The target was a POTRA domain-containing protein from Alphaproteobacteria, and its binding site was a surface of strands and adjoining loops.

Target sequence: MKLFNWLLGVSFCFLNSYGEKMSYVPGTEDIPLMEGTSHITEEPNVFDASQGRVSISKVISSSQIREIESFYENSLVNLGWKGLSKNKYQRGNQLLDIKIDPMGEKTLITFELKESR

Starting sequence of the 64-residue helical minibinder: SDKREVLEELLDMLENGDLNEREIDRIEEVLEEFEQSHDFDEDQEELVDEIYDMIEERREELRQ

The two are predicted to dock like this:
Amino acid sequence: MKLFNWLLGVSFCFLNSYGEKMSYVPGTEDIPLMEGTSHITEEPNVFDASQGRVSISKVISSSQIREIESFYENSLVNLGWKGLSKNKYQRGNQLLDIKIDPMGEKTLITFELKESR
Amino acid sequence: SDKREVLEELLDMLENGDLNEREIDRIEEVLEEFEQSHDFDEDQEELVDEIYDMIEERREELRQ
Repeated sequence: MKLFNWLLGVSFCFLNSYGEKMSYVPGTEDIPLMEGTSHITEEPNVFDASQGRVSISKVISSSQIREIESFYENSLVNLGWKGLSKNKYQRGNQLLDIKIDPMGEKTLITFELKESR
Repeated sequence: SDKREVLEELLDMLENGDLNEREIDRIEEVLEEFEQSHDFDEDQEELVDEIYDMIEERREELRQ
């Protein structure tokens, strides 16, 4: 019987912020998802390679490409990411590539997160 | 339910979208990846078959 039992320590944090749960890109802890996003896969595709770890997640959005780009430009900078080029960001040893492709009236967003050694 | 919701979204794009060949290819790729990651019940398999049929129909329309 644990202790962490006392999961109550965790519960205390939850009680203070419990009703405000943010959705995140699968395979990340802090890259936000826009509202109106549907997950294509329920779990990220993760590959361990000799040069590092790669996580790939895909979502479907009803937002326009410009809206998606603006959302991530603002949110990622506020989270400490540095823009390298359009839809490419770096934070520490992490490189994030956001691929945005039209798919009829919807937009496919592919998040590729690389963590280098 | 979440699996059915994704499948219904793909079908809706095919039924109601004005899609070019690359967009149809993306939908097919998404469906194939989704199938590799999940097990489907009989109703969901029927929906998958319907999506593949619609993909072929849309491709034929583009070639005409």

On the target, Ile40, Ile60, Met103 and Leu108 gave the site its hydrophobic character. Its charged residues included Lys58, Asp101 and Lys106 in the strands and Glu42, Glu43 and Glu105 in the loops. Each step made one replacement in the parent sequence, meaning the best design up to that point, and was judged against it. All structures and binding outcomes were computational estimates, and none was measured.

## Step 1: S37Q

The replacement S37Q, in helix 2, was expected to enhance affinity greatly. Serine had made no persistent contact, whereas glutamine lay against target Thr41 and hydrogen-bonded to the backbone of target Glu42 and Glu43. Binder Glu33 also gained a hydrogen bond to target Thr41. The longer side chain probably brought a polar group within reach of the loop, and it was carried forward.

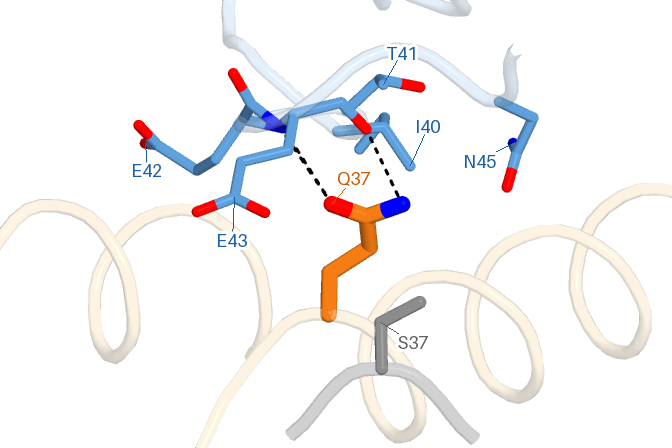
S37Q near target Thr41, Glu42 and Glu43, with the old side chain in gray, the new one in orange and target residues in blue. Each close-up shows one of several predicted models, with close polar atoms joined by dashes; the text follows the consensus of the predictions, so the two can differ.

## Step 2: M13E

With M13E, in helix 1, the modelled interface improved. Methionine had touched target Met103 and Lys106; glutamate lay along target Gly104, Glu105 and Lys106 and hydrogen-bonded to the Glu105 backbone. Elsewhere, binder Glu29 gained a salt bridge with target Lys58. These gains apparently outweighed the repulsion expected between the new carboxylate and target Glu105, and M13E joined the parent sequence.

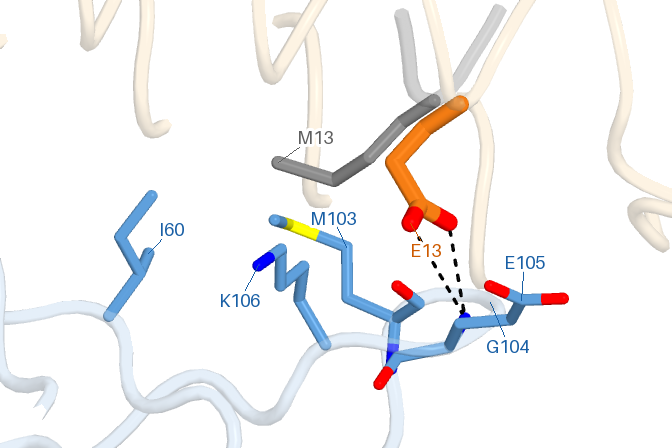
M13E beside the target segment from Met103 to Lys106.

## Step 3: E33I

E33I, in helix 2, was expected to reduce affinity sharply and was discarded. Glutamate had touched target Ile40 and hydrogen-bonded to target Thr41 and Asn45. Isoleucine contacted target Ile40 and Lys58, but its side chain could form no hydrogen bonds, and nonpolar contact seemed a poor substitute. Binder Arg26 also lost its salt bridge with target Asp101.

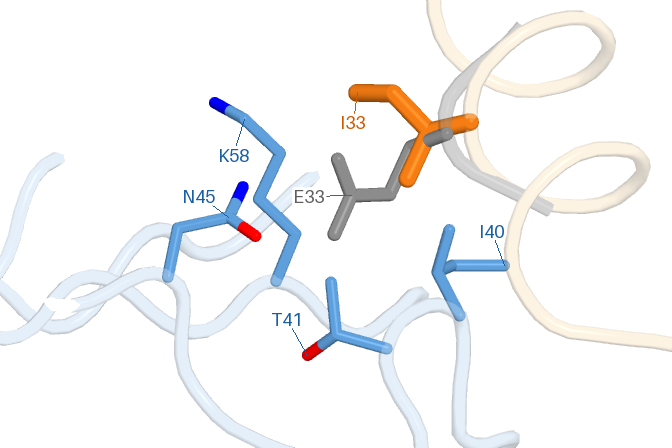
E33I among target Ile40, Thr41, Asn45 and Lys58.

## Step 4: D2M

After D2M, in helix 1, the modelled interface deteriorated. Aspartate had no stable partner on the target, and methionine only grazed target His39 and Glu42. The contacts did not explain the decline, and aspartate was retained.

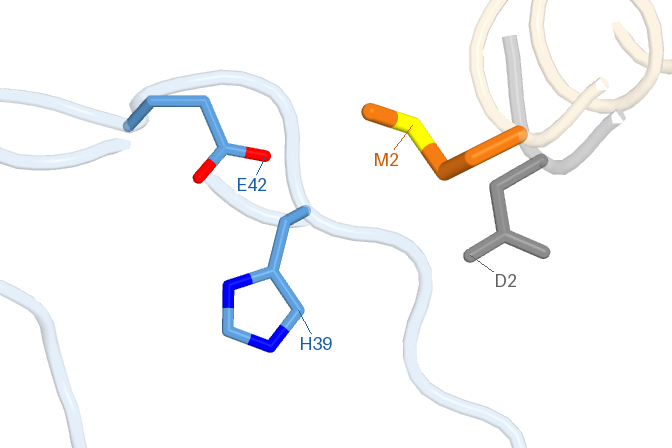
D2M with target His39 and Glu42.

## Step 5: E33N

The replacement E33N caused a large deterioration in the modelled interface and was not kept. Asparagine made only faint contact with target Ile40 and Lys58, and the hydrogen bonds to target Thr41 and Asn45 from this position disappeared. Together with E33I, this suggested that the position needed both reach and a polar tip, possibly a charged one.

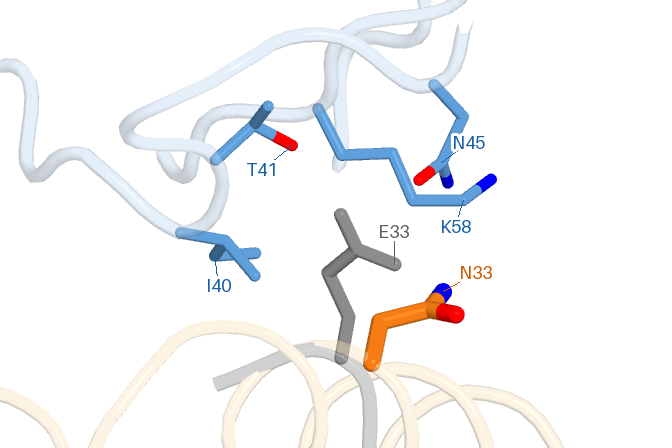
E33N shown with target Ile40, Thr41, Asn45 and Lys58.

## Step 6: E13R

E13R was expected to reduce affinity substantially, so glutamate stayed. Arginine touched only target Gly104 and lacked the bond to the backbone of target Glu105. Binder Glu9 and Glu23 also lost their hydrogen bonds to target Ser38 and Gly104, respectively, although other bonds appeared. A positive charge might have seemed suited to the acidic target Glu105, but fit against the loop backbone apparently mattered more.

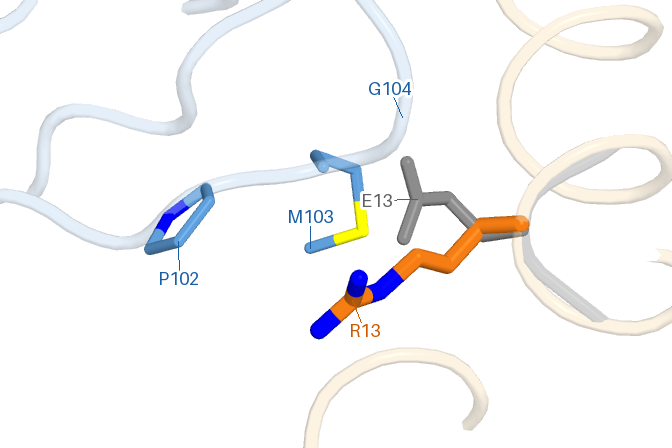
E13R near target Pro102, Met103 and Gly104, with the old binder superimposed on the new pose.

## Step 7: F34I

With F34I, in helix 2, the modelled interface deteriorated markedly. Both side chains contacted target Ile40, but several contacts elsewhere were lost, including the hydrogen bond from binder Glu9 to target Ser38. The smaller, branched side chain may have seated the helix differently. Phenylalanine was retained.

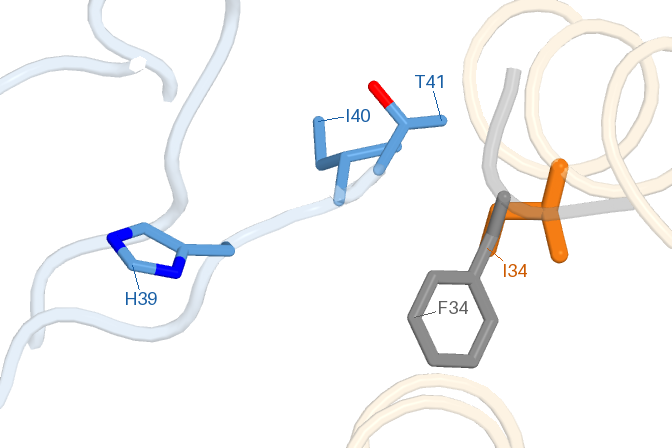
F34I beside target His39, Ile40 and Thr41.

## Step 8: R26F

For R26F, in helix 2, a large reduction in affinity was expected, and the variant was set aside. Arginine had extended across target Asp101, Pro102, Met103 and Leu108, forming a salt bridge with Asp101 and a hydrogen bond to the Pro102 backbone. The variant could not be placed reliably on the target, so its contacts were unknown. A broad, rigid ring may simply have fitted poorly.

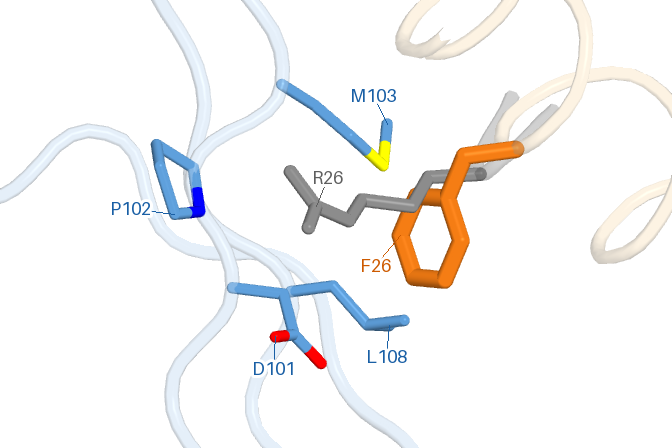
R26F with target Asp101, Pro102, Met103 and Leu108.

## Step 9: I27W

Introducing I27W into helix 2 made the modelled interface much worse. Tryptophan kept isoleucine's contact with target Met103 and also reached target Leu108. However, binder Glu9, Glu13 and Glu23 lost interactions with target Ser38, Gly104 and Met103, respectively. The added bulk probably displaced other parts of the binder, and the replacement was rejected.

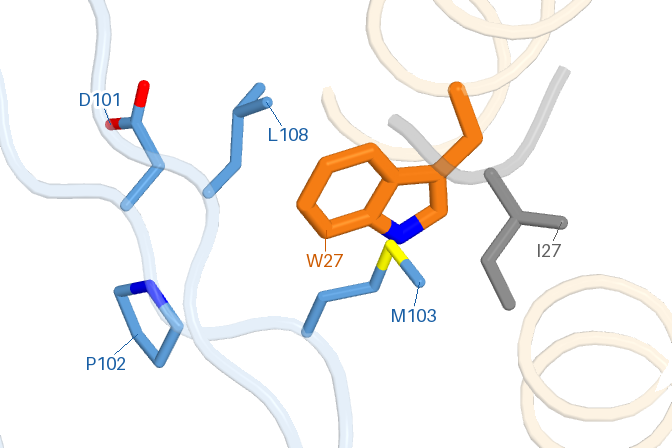
I27W near target Met103 and Leu108.

## Step 10: F34W

F34W was expected to reduce affinity greatly and was not adopted. Tryptophan preserved the contact with target Ile40 and added a hydrogen bond to its backbone, while binder Glu13 lost contact with target Lys106. These small changes did not account for so large an effect, although the two replacements at this position suggested a preference for phenylalanine's size and shape.

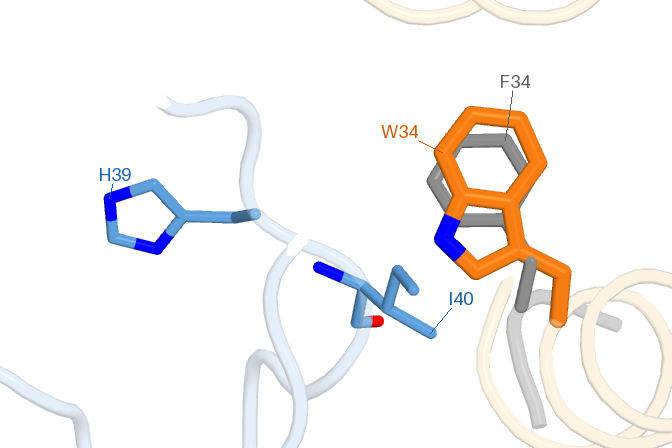
F34W next to target His39 and Ile40.

## Step 11: Q37L

On replacement Q37L, the modelled interface deteriorated severely. Leucine still rested against target Thr41 but could not bond to the backbone of target Glu42 and Glu43. Since serine had also lacked these bonds, glutamine's advantage probably lay in an amide held at a suitable distance. It remained in the parent sequence.

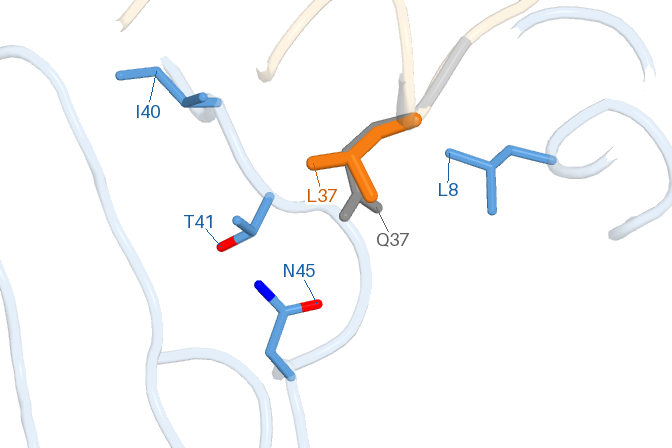
Q37L near target Ile40, Thr41 and Asn45, with the old binder overlaid on the new pose.

## Step 12: E29Q

E29Q, in helix 2, was expected to bring a steep reduction in affinity, and glutamate was kept. The salt bridge with target Lys58 vanished, and glutamine found no lasting contact. Binder Glu33 paired with that lysine instead, while binder Val30 lost contact with target Ile60. Because glutamine resembles glutamate in size, the missing negative charge was the likely cause.

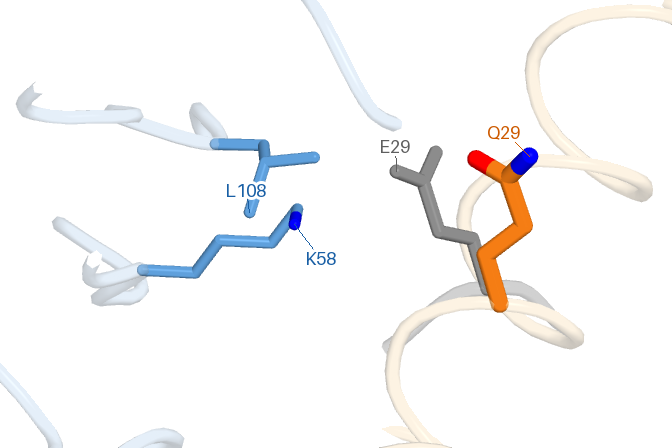
E29Q with target Lys58 and Leu108.

## Step 13: V30R

With V30R, in helix 2, the modelled interface deteriorated greatly. Valine had nestled among target Ile40, Ile60 and Leu108, whereas no dependable binding arrangement emerged for the variant. This hydrophobic patch presumably could not accommodate a long, charged side chain, and valine stayed.

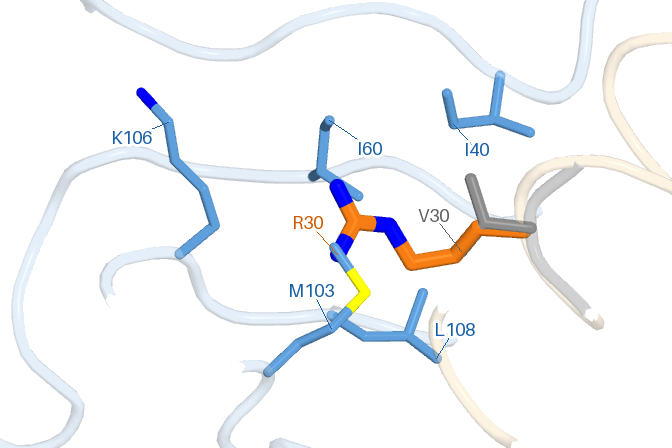
V30R near target Ile40, Ile60 and Leu108, with the variant superimposed on the earlier design's pose.

## Step 14: E29D

E29D left the expected affinity essentially unchanged and was not carried forward. The shorter aspartate lost the salt bridge with target Lys58 and, like glutamine, made no persistent contact. Their different outcomes suggested that a negative charge near the lysine mattered more than direct pairing.

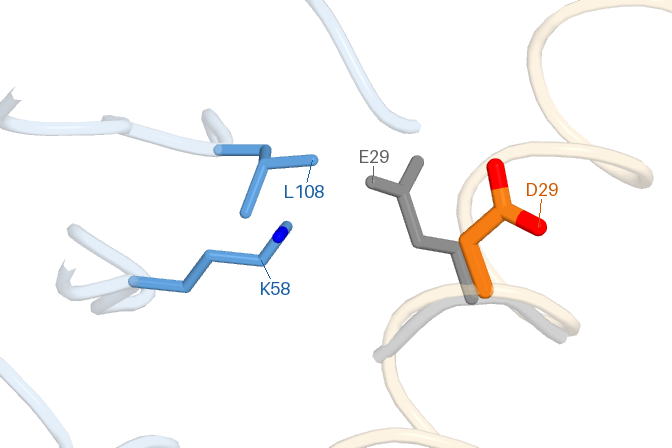
E29D shown with target Lys58 and Leu108.

## Step 15: R26V

The replacement R26V was expected to enhance affinity. Valine kept contact with target Asp101, Met103 and Leu108, while giving up arginine's salt bridge and its interactions with target Pro102. Those were evidently dispensable, and a compact nonpolar group may have suited this surface better than flexible arginine or bulky phenylalanine. R26V entered the parent sequence.

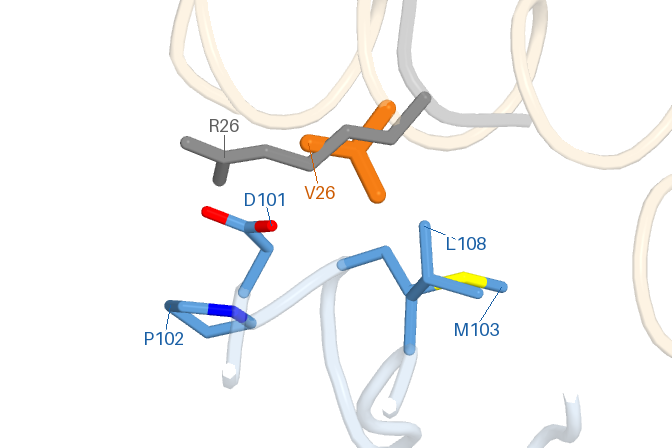
R26V beside target Asp101, Pro102, Met103 and Leu108.

## Step 16: E23K

Following E23K, in helix 2, the modelled interface deteriorated sharply. Lysine still touched target Met103, but the backbone hydrogen bond moved from target Gly104 to Pro102. Exchanging a hydrogen-bond acceptor for a positively charged donor may have altered the fit against this segment. The parent sequence kept glutamate.

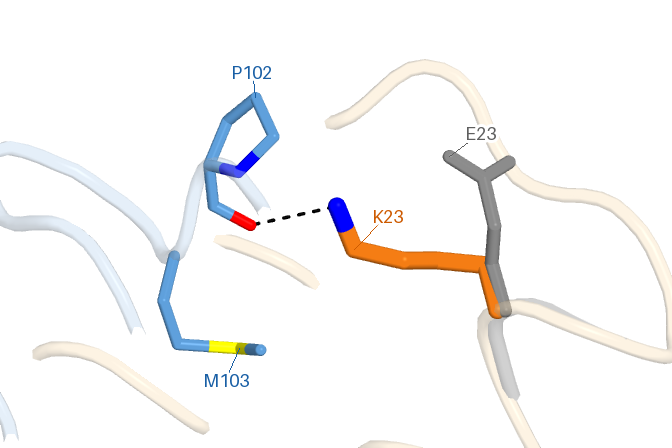
E23K near target Pro102 and Met103, with the old binder placed on the new pose.

## Step 17: E13I

E13I was expected to reduce affinity markedly and was discarded. Isoleucine contacted target Met103 and Lys106, as methionine had, and left target Gly104 and Glu105. Of the residues tried here, only glutamate had bonded to the backbone of target Glu105, which plausibly explained its advantage.

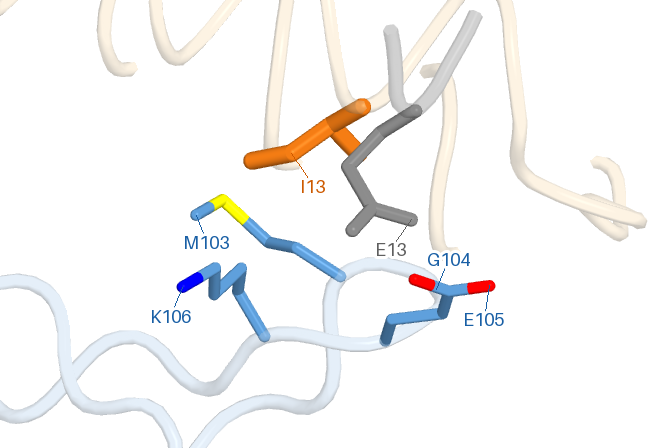
E13I alongside target Met103, Gly104, Glu105 and Lys106.

## Step 18: V48A

With V48A, in helix 3, the modelled interface fared about the same. Neither side chain engaged the target consistently, and a new hydrogen bond from binder His38 to the backbone of target Ile40 brought no evident benefit. Valine was retained.

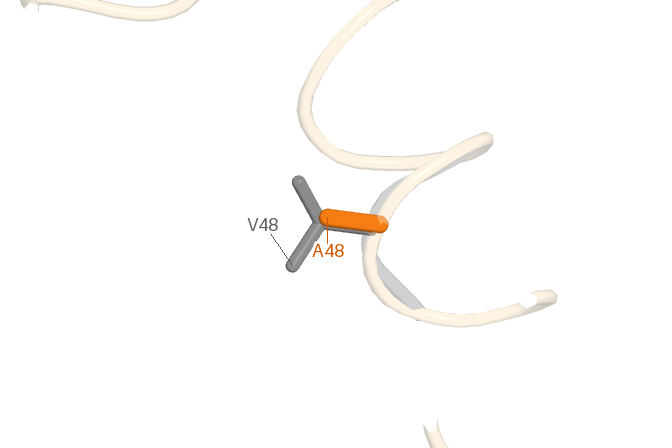
V48A, with no target residue near enough to be drawn.

## The final design and the target's preferences

The best design combined S37Q, M13E and R26V. Its interface was predicted with confidence, and its expected affinity was far greater than that of the starting design.

Final sequence: SDKREVLEELLDELENGDLNEREIDVIEEVLEEFEQQHDFDEDQEELVDEIYDMIEERREELRQ

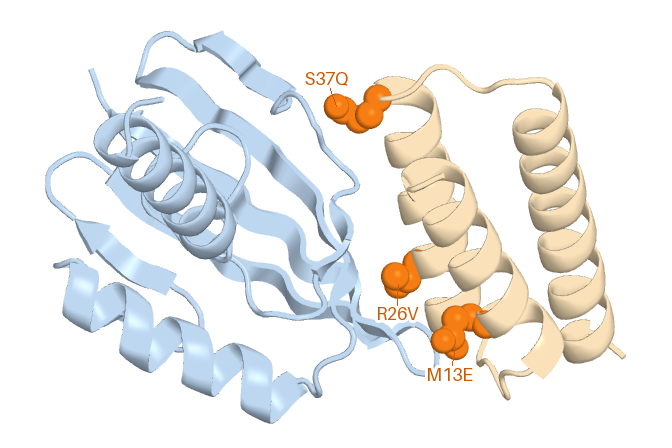
The final complex, with the target in pale blue, the binder in pale orange and side chains that differ from the start as orange spheres.

The predictions favored an interface carried mainly by binder helix 2. At its center, Val26, Ile27, Val30 and Phe34 covered the hydrophobic surface of target Ile40, Ile60, Met103 and Leu108. Compact nonpolar side chains were preferred at binder positions 26, 27 and 30, and phenylalanine at 34.

Around this center, the models favored polar groups able to reach specific partners. Binder Glu13 and Glu23 bonded to the target backbone at Glu105 and Gly104, respectively, and binder Gln37 to the backbone at target Glu42 and Glu43. Binder Glu33 engaged target Thr41 and Asn45, while either acidic residue served at position 29, near target Lys58. Binder Arg22 and His38 also contacted the target but were never varied.

The predictions argued against large aromatic rings at binder positions 26 and 27, isoleucine or tryptophan at 34, positive charge at 13, 23 and 30, and loss of the negative charge at 29. They also disfavored nonpolar side chains at 13, 33 and 37, and shorter polar ones at 33 and 37.